User: The target is a fungal ferroxidase, or possibly one domain of it: MSIGEYHQCSDETLDLIVENLEAIGDETEIDGFDVEYSQGVMTLKLGAHGTYVINKQPPNQQIWLSSPKSGPKRYDYDKESNKWFYHRDNHTLDGLLNEELSEALGQPIDVLAH

The starting antibody Fv is: VH: QVQLQESGPGLVKPSETLSLTCTVSGFSVSNYALHWVRQAPGKGLEWLGVIEFSGKTYYNTPFTSRLTISVDTSKNQFSLKLSSVTAADTAVYYCARIYQGAFAHWGQGTLVTVSS VL: EIVLTQSPDFQSVTPKEKVTITCRASQSVDDVLHWYQQKPDQSPKLLIKHADELQSGIPSRFSGSGSGTDFTLTINSLEAEDAATYYCQQNEYLPYTFGQGTKLEIK

Backbone model:
């Protein structure tokens, strides 16, 4: 994948995640909910549940996640499925975020909802 | 709350096909790898195979010709079919998921007996 | 295929004693070795992941150590509820494999 294609795919994914998390933040009553995204680094604060960091890693053409619940993950892009996946744990980025955030917020979450 | 539950016939005749379903909740079958593990009565655990999020499968060597693992994303289920069964296939069958690198989530298991 | 050999196969133990179970891999599995507890008629329950990481909700009397080929599960003060069969398992290499199991009974 070219570096230009990497930035397009990763930016599309992270921009959509930020948009959906901002919408959730506007509706939630959880103290300490905050999302910021700047220069390829997303910080999601969930108050007592901790802080997620999600960042682009251009040298590896990956998206990196630090989950306060499940630890660090490094996602590769699969062009065929249009999904970011983690080889070692055999899951997708949106699958992990949806599961962990739904549990933390007590409601169904889809970070890639349109 | 992540949950997995096996279902299927408890009795299968020799030479027929053993067919089981795992119904899951708390996550989507399209986002995770899903595994089958079995345990013959009084014996240890045996890993059978996996279906990855992409639909790609890997089977343990003794089962490559007889085992099929598949998914139904619309029902949030995945399935096992084991053909040409014998008494040696009598076991408790578990569906399981890896989370944080290990098998953190298991179904309750279902006993399948292969007998005439 | 990676063979995991547990020792002992069986042990009868007194409450409050320290119990040690070993697992030896036929090849290095780095730290990708996990421990499970199974009671009769129950599913396996994850105790320790990646050799030494205690699973959420598991009592602190359980601990694990090791890397490469030699691994140990320790129960530091055995309780009656710990009577069960214990399995090690690796998923560094396909096919995934389990040890043969170690059955603990209470005297």
């Amino acid at each position: 994948m070219s570096i230009g294609e990497y930035h397009q795919c990763s930016d599309e994914t992270l921009d959509l995640i930020v948009e959906n998390l901002e919408a959730i933040g506007d509706e939630t009553e959880i103290d300490g909910f905050d999302v910021e995204y700047s220069q390829g680094v997303m910080t999601l604060k969930l108050g007592a549940h901790g802080t997620y960091v999600i960042n682009k890693q251009p040298p590896n053409q990956q998206i990196w996640l630090s989950s306060p619940k499940s630890g660090p993950k490094r996602y590769d892009y699969d062009k065929e499925s249009n999904k970011w996946f983690y080889h070692r744990d055999n899951h997708t980025l949106d699958g992990l975020l949806n599961e962990e955030l739904s549990e933390a917020l007590g409601q169904p979450i889809d970070v890639l909802a349109h | 709350q992540v949950q997995l539950q096996e279902s299927g016939p408890g009795l299968v005749k020799p030479s027929e096909t053993l067919s089981l379903t795992c119904t899951v909740s708390g996550f989507s079958v399209s986002n995770y790898a899903l595994h089958w593990v079995r345990q013959a009565p009084g014996k240890g655990l045996e890993w059978l195979g996996v279906i990855e999020f992409s639909g790609k499968t890997y089977y343990n060597t003794p089962f490559t010709s007889r085992l099929t693992i598949s998914v139904d994303t619309s029902k949030n289920q995945f399935s096992l079919k084991l053909s040409s069964v014998t008494a040696a296939d009598t076991a408790v069958y578990y569906c399981a998921r890896i989370y944080q690198g290990a098998f953190a989530h298991w179904g309750q298991g279902t006993l399948v007996t292969v007998s005439s | 295929e990676i063979v995991l050999t547990q020792s002992p196969d069986f042990q009868s133990v007194t409450p409050k004693e320290k119990v040690t179970i070993t697992c030896r891999a036929s090849q290095s599995v780095d730290d990708v070795l996990h421990w499970y507890q199974q009671k009769p008629d129950q599913s396996p329950k994850l105790l320790i992941k990646h050799a030494d990481e205690l699973q959420s909700g598991i009592p602190s009397r359980f601990s694990g150590s090791g890397s490469g080929t030699d691994f140990t599960l320790t129960i530091n003060s055995l309780e009656a509820e710990d009577a069960a069969t214990y399995y090690c398992q690796q998923n560094e290499y396909l096919p995934y494999t389990f040890g043969q199991g170690t059955k603990l009974e209470i005297k």

How does it sit on the target?

Model: Numbering runs sequentially along each chain. In CDR-H1, the backbones of VH Asn31 and Ala33 pair with those of target Thr92 and Asn90. In CDR-H2, VH Phe53 rests against target Lys83, Phe85 and Thr92. In CDR-H3, VH Arg97 and Tyr99 meet Glu99 and Glu100 on a target helix, while VH Gln100 reaches a target loop. All structures and binding effects here are computed, not measured.

User: True or false: leucine in place of VH Phe53 would favor binding relative to the parent, meaning the best design so far.

Model: False; it is predicted to disfavor binding strongly. The ring lies against target Lys83, Phe85 and Thr92, but the leucine candidate cannot be placed reliably, so its contacts are unknown.

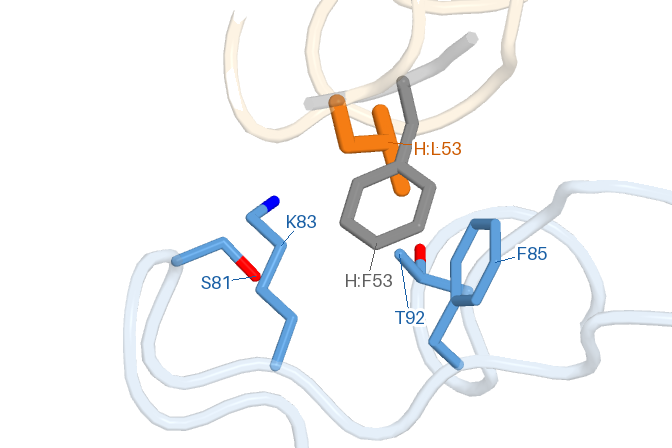
Leucine (orange) in place of VH Phe53 (gray), with target Lys83, Phe85 and Thr92 in blue. These views use one predicted model apiece and draw its polar contacts as dashes; the description keeps to bonds found in a majority of the models.

User: What consequence does proline in place of VH Asn31 have?

Model: Predicted binding becomes much weaker. Asparagine hydrogen-bonds to target Thr92 through both backbone and side chain. Proline lacks that side-chain amide and may distort the loop, though no dependable pose shows this.

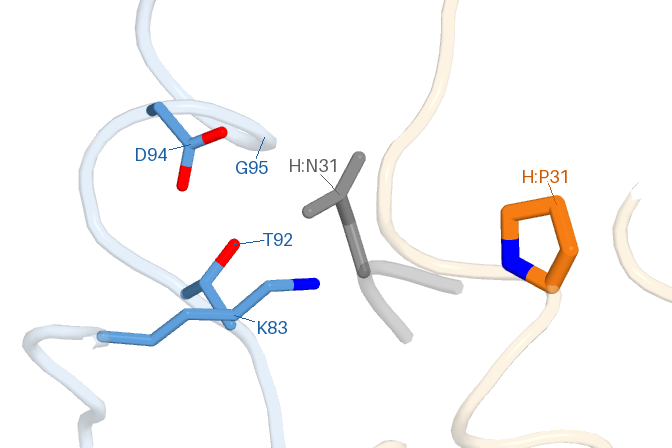
Proline in place of VH Asn31, laid onto the parent's pose near target Thr92 and Gly95.

User: Gain, loss or no change from isoleucine in place of VH Phe53?

Model: A predicted loss. Isoleucine still touches target Phe85 and Thr92 but no longer Lys83, which also loses its hydrogen bond to the VH Ser30 backbone. The branched chain probably covers this patch less well than a flat ring.

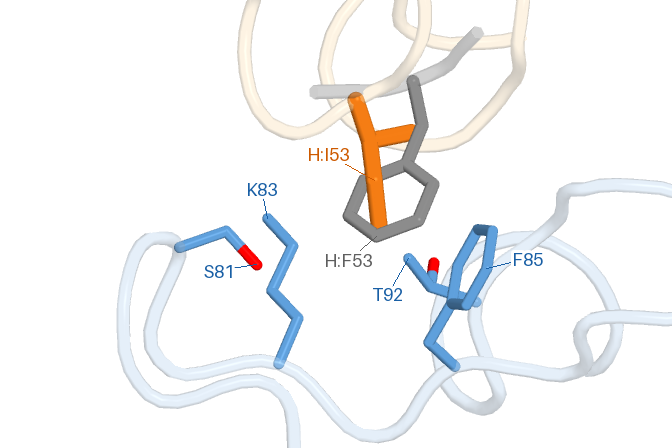
Isoleucine in place of VH Phe53, with target Lys83, Phe85 and Thr92.

User: True or false: lysine in place of VH Arg97 would favor binding.

Model: True, as modelled, and this candidate becomes the parent. The salt bridge to target Glu99 survives. VH Asn31 gains a hydrogen bond to target Asp94, VH Tyr32 gains one to the target Gly95 backbone, and VH Tyr99 meets target Lys69, although VH Ala33 loses its packing against target Asn90. The slimmer cation may let neighboring residues settle better.

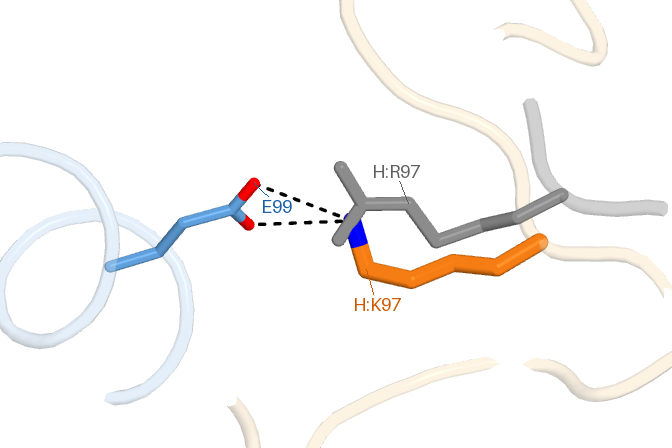
Lysine in place of VH Arg97, with target Glu99.

User: What does valine in place of VH Ile98 do to binding?

Model: Predicted binding is about unchanged, so the parent keeps isoleucine. Both residues lean on target Asp89, suggesting that the extra carbon adds little.

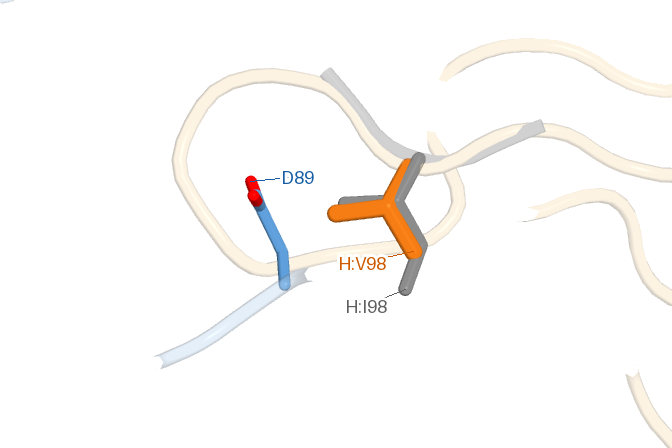
Valine in place of VH Ile98, with target Asp89.

User: Gain, loss or no change from valine in place of VH Tyr99?

Model: A large predicted loss. Tyrosine spans target Lys69, Glu99 and Glu100, hydrogen-bonding to Glu100, whereas valine only grazes target Asp89. VH Val2 also leaves target Glu99, and the contacts of VH Gln100 shift. New contacts, including a hydrogen bond from VL His50 to target Arg88, apparently cannot compensate.

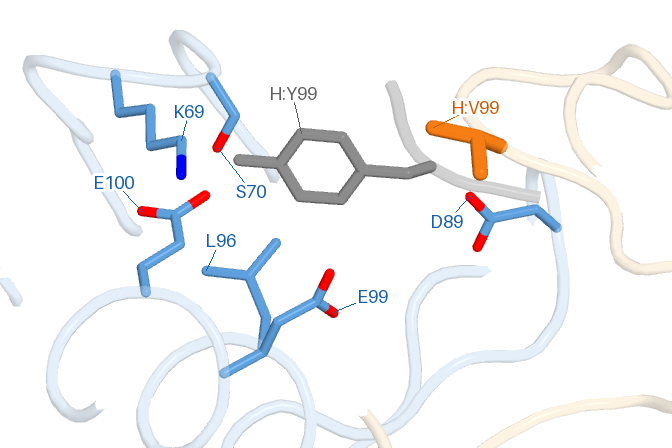
Valine in place of VH Tyr99, with target Lys69, Asp89, Glu99 and Glu100.

User: True or false: asparagine in place of VH Ala33 would favor binding.

Model: False; it is expected to disfavor binding greatly. Asparagine keeps the backbone pairing with target Asn90, adds a hydrogen bond to it, and touches both it and target Phe85. VH His35 also bonds to that target asparagine, but VH Glu52 and Phe53 lose their hold on it. The larger side chain may displace more valuable contacts than it creates.

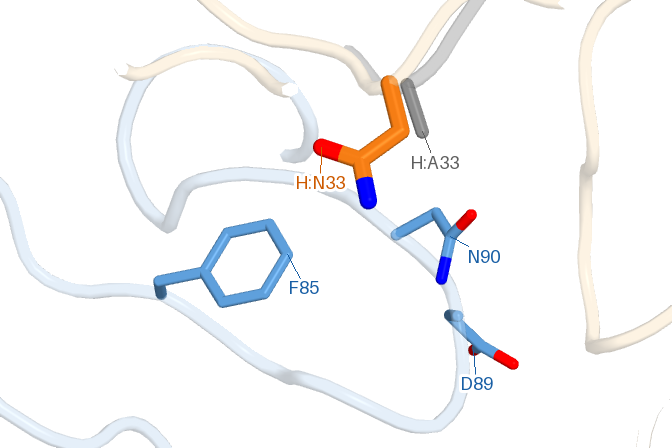
Asparagine in place of VH Ala33, with target Phe85, Asp89 and Asn90.

User: What consequence does histidine in place of VH Tyr99 have?

Model: Computed binding becomes much weaker. The smaller ring may fail to span target Lys69, Glu99 and Glu100 as tyrosine does, but this candidate's placement is too uncertain to tell.

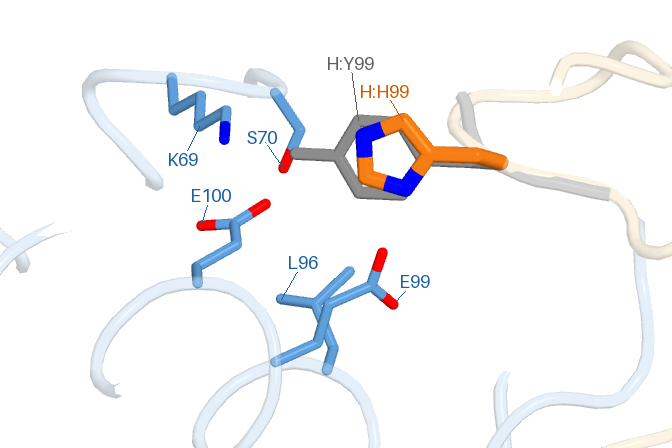
Histidine in place of VH Tyr99, laid onto the parent's pose near target Lys69, Glu99 and Glu100.

User: Gain, loss or no change from phenylalanine in place of VH Tyr32?

Model: A predicted gain, and the mutation joins VH Lys97 in the parent. The ring stays against target His91 and Gly95, gives up hydrogen bonds to target Glu99 and the Gly95 backbone, and now rests against that glutamate. Those bonds may not repay the cost of stripping water from the hydroxyl.

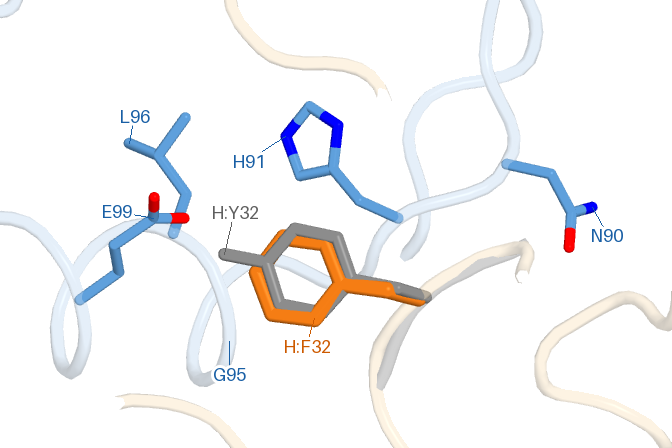
Phenylalanine in place of VH Tyr32, with target His91, Gly95 and Glu99.

User: True or false: leucine in place of VH Glu52 would favor binding.

Model: False; predicted binding is essentially unaffected, and glutamate stays. Leucine keeps the contact with target Asn90 without the hydrogen bond, so neither that bond nor the charge seems essential.

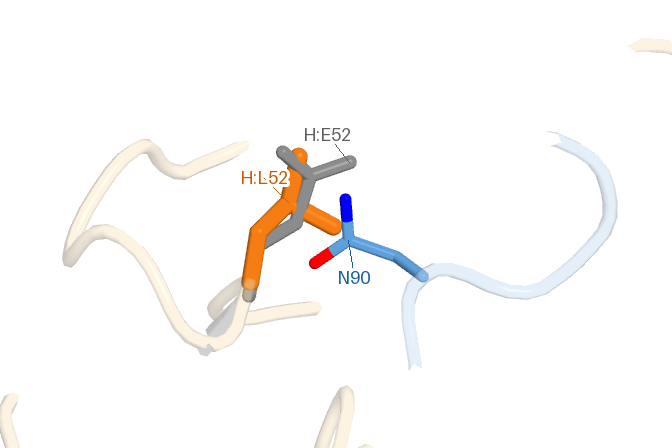
Leucine in place of VH Glu52, with target Asn90.

User: How does serine in place of VH Ala33 affect binding?

Model: Modelled binding becomes much weaker. The backbone pairing with target Asn90 gives way to a hydrogen bond with the target Asp89 backbone. Even a small polar addition may pull the loop out of alignment.

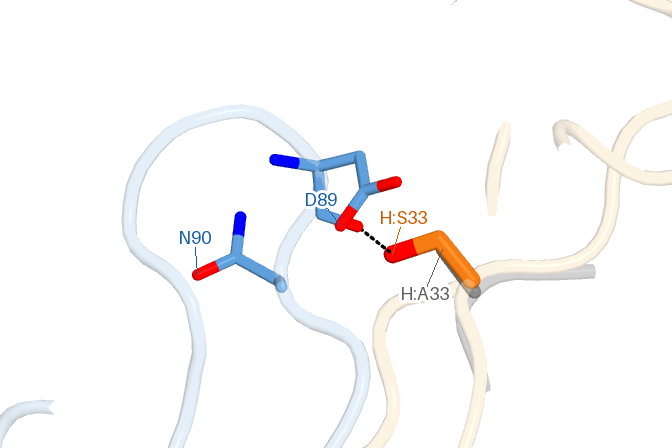
Serine in place of VH Ala33, with target Asp89 and Asn90.

User: Gain, loss or no change from aspartate in place of VH Gln100?

Model: A predicted gain, carried into the parent. Aspartate stays against target Ser70 and trades a hydrogen bond to the target Lys69 backbone for a salt bridge with target Lys73. VH His105 also gains a hydrogen bond to target Glu99. Pairing opposite charges plausibly explains the benefit.

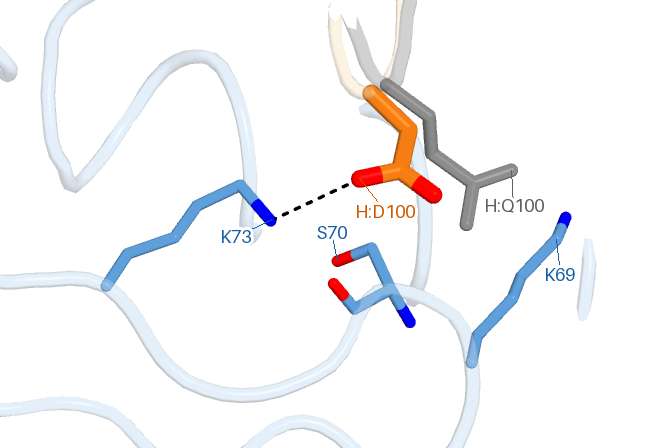
Aspartate in place of VH Gln100, with target Lys69, Ser70 and Lys73.

User: True or false: glycine in place of VH Tyr99 would favor binding.

Model: False; predicted binding falls sharply. Tyrosine's contacts with target Lys69, Glu99 and Glu100 vanish with nothing lasting to replace them, and VH His105 loses its bond to target Glu99. Glycine may also loosen the loop.

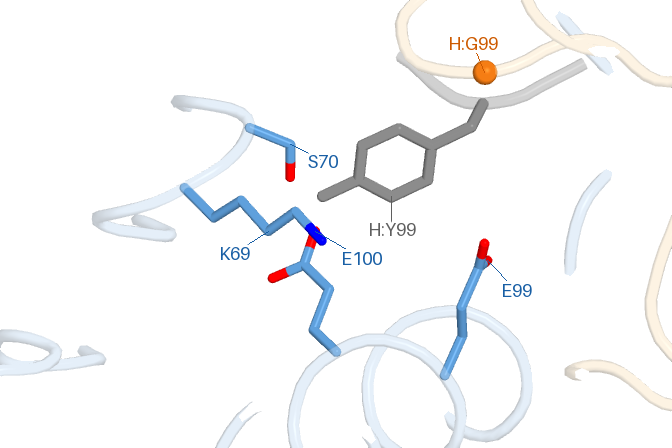
Glycine in place of VH Tyr99, with target Lys69, Glu99 and Glu100.

User: What consequence does valine in place of VH Phe53 have?

Model: Predicted binding becomes weaker. In this parent, the ring reaches target Asp78, Lys83, Phe85, Asn90 and Thr92. Valine retains only the packing and backbone hydrogen bond with target Asn90. Together with leucine and isoleucine, it suggests that hydrophobicity without the ring's breadth is insufficient.

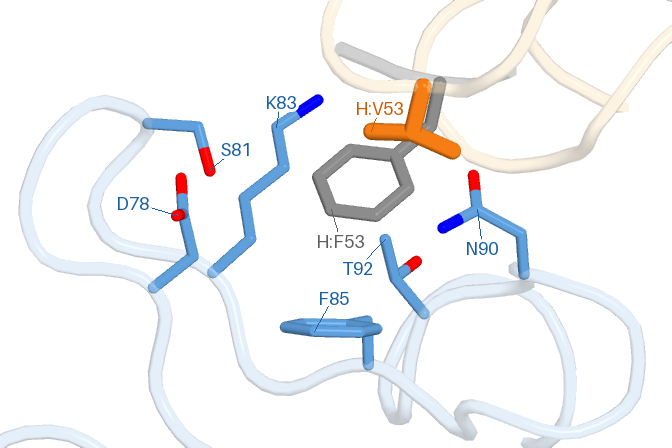
Valine in place of VH Phe53, with target Asp78, Lys83, Phe85, Asn90 and Thr92.

User: Gain, loss or no change from threonine in place of VH Ala33?

Model: A computed loss. Threonine touches target Asn90 but loses the backbone pairing with it. VH Phe53 loses its backbone bond to the same residue, while VH Glu52 swaps packing there for a hydrogen bond. As with asparagine and serine, a larger, more polar group seems to upset this arrangement.

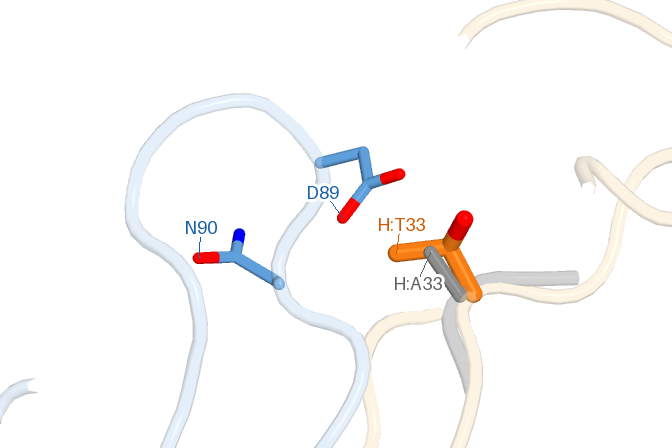
Threonine in place of VH Ala33, with target Asp89 and Asn90.

User: True or false: lysine in place of VH Asn31 would favor binding.

Model: False; it is predicted to disfavor binding strongly. Lysine keeps the backbone pairing with target Thr92 and adds a salt bridge to target Asp94, but the side-chain hydrogen bond to target Thr92 disappears. That bond, which proline's side chain cannot supply either, may matter more than the new charge pair.

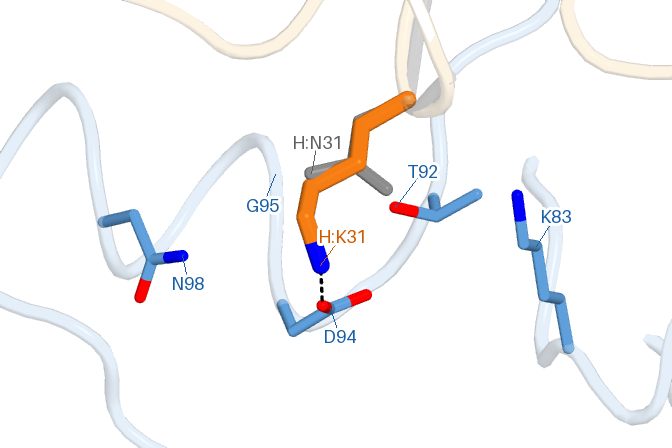
Lysine in place of VH Asn31, with target Thr92, Asp94 and Gly95.

User: What does arginine in place of VH Tyr99 do to binding?

Model: Modelled binding becomes weaker. Arginine forms salt bridges with target Glu99 and Glu103, but gives up target Glu100 and brings positive charge close to target Lys69. The backbone bonds from VH Ala33 and Phe53 to target Asn90 also go, as does the bond from VH His105 to target Glu99. These costs probably outweigh the bridges.

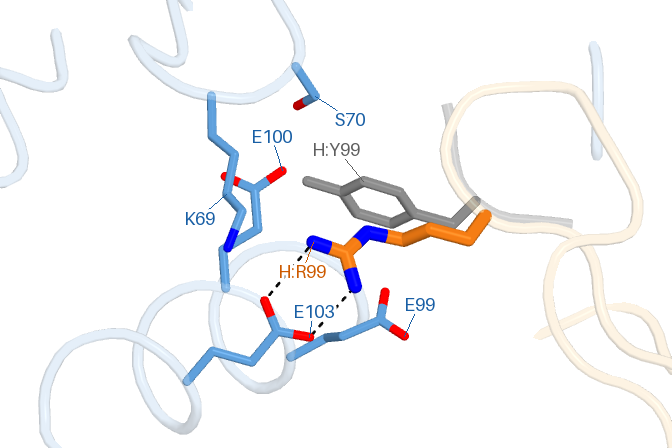
Arginine in place of VH Tyr99, with target Lys69, Glu99, Glu100 and Glu103.

User: Gain, loss or no change from lysine in place of VH Ser30?

Model: No appreciable change is predicted, so serine stays. The backbone hydrogen bond to target Lys83 persists. Serine's side-chain bond to it is lost, along with the bond from VH His105 to target Glu99, apparently at little cost.

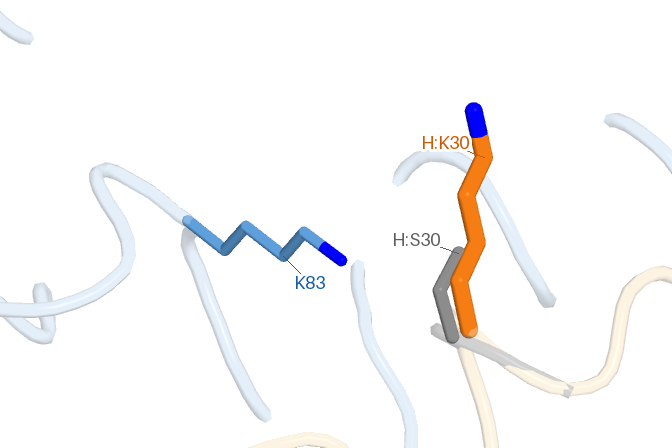
Lysine in place of VH Ser30, with target Lys83.

User: Which design comes out best overall?

Model: The one with lysine in place of VH Arg97, phenylalanine in place of VH Tyr32 and aspartate in place of VH Gln100. It is predicted to bind far better than the start, with a confidently modelled interface.

Its sequence is: VH: QVQLQESGPGLVKPSETLSLTCTVSGFSVSNFALHWVRQAPGKGLEWLGVIEFSGKTYYNTPFTSRLTISVDTSKNQFSLKLSSVTAADTAVYYCAKIYDGAFAHWGQGTLVTVSS VL: EIVLTQSPDFQSVTPKEKVTITCRASQSVDDVLHWYQQKPDQSPKLLIKHADELQSGIPSRFSGSGSGTDFTLTINSLEAEDAATYYCQQNEYLPYTFGQGTKLEIK

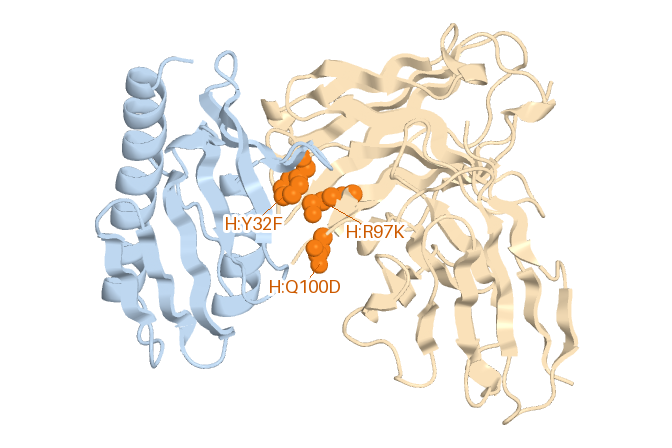
The whole final complex, with the target pale blue, the binder pale orange and side chains that differ from the start as orange spheres.

User: What does this target want from a binder?

Model: The predictions favor backbone pairing with target Asn90 and Thr92, supported by a small alanine at VH 33 and a hydrogen-bonding asparagine at VH 31. They favor aromatic rings around it: VH Phe53 across target Lys83, Phe85 and Thr92, VH Phe32 without a hydroxyl against target His91 and Gly95, and VH Tyr99 spanning target Lys69, Glu99 and Glu100.

The favored charges are lysine at VH 97, facing target Glu99, and aspartate at VH 100, facing target Lys73. VL Glu92 also pairs with target Arg88, though no mutation tests its worth. VH 30, 52 and 98 each tolerate the one substitution tried.

The predictions argue against aliphatic residues at VH 53, larger polar residues at VH 33, and replacing VH Asn31 or Tyr99, even when the replacement offers a new salt bridge.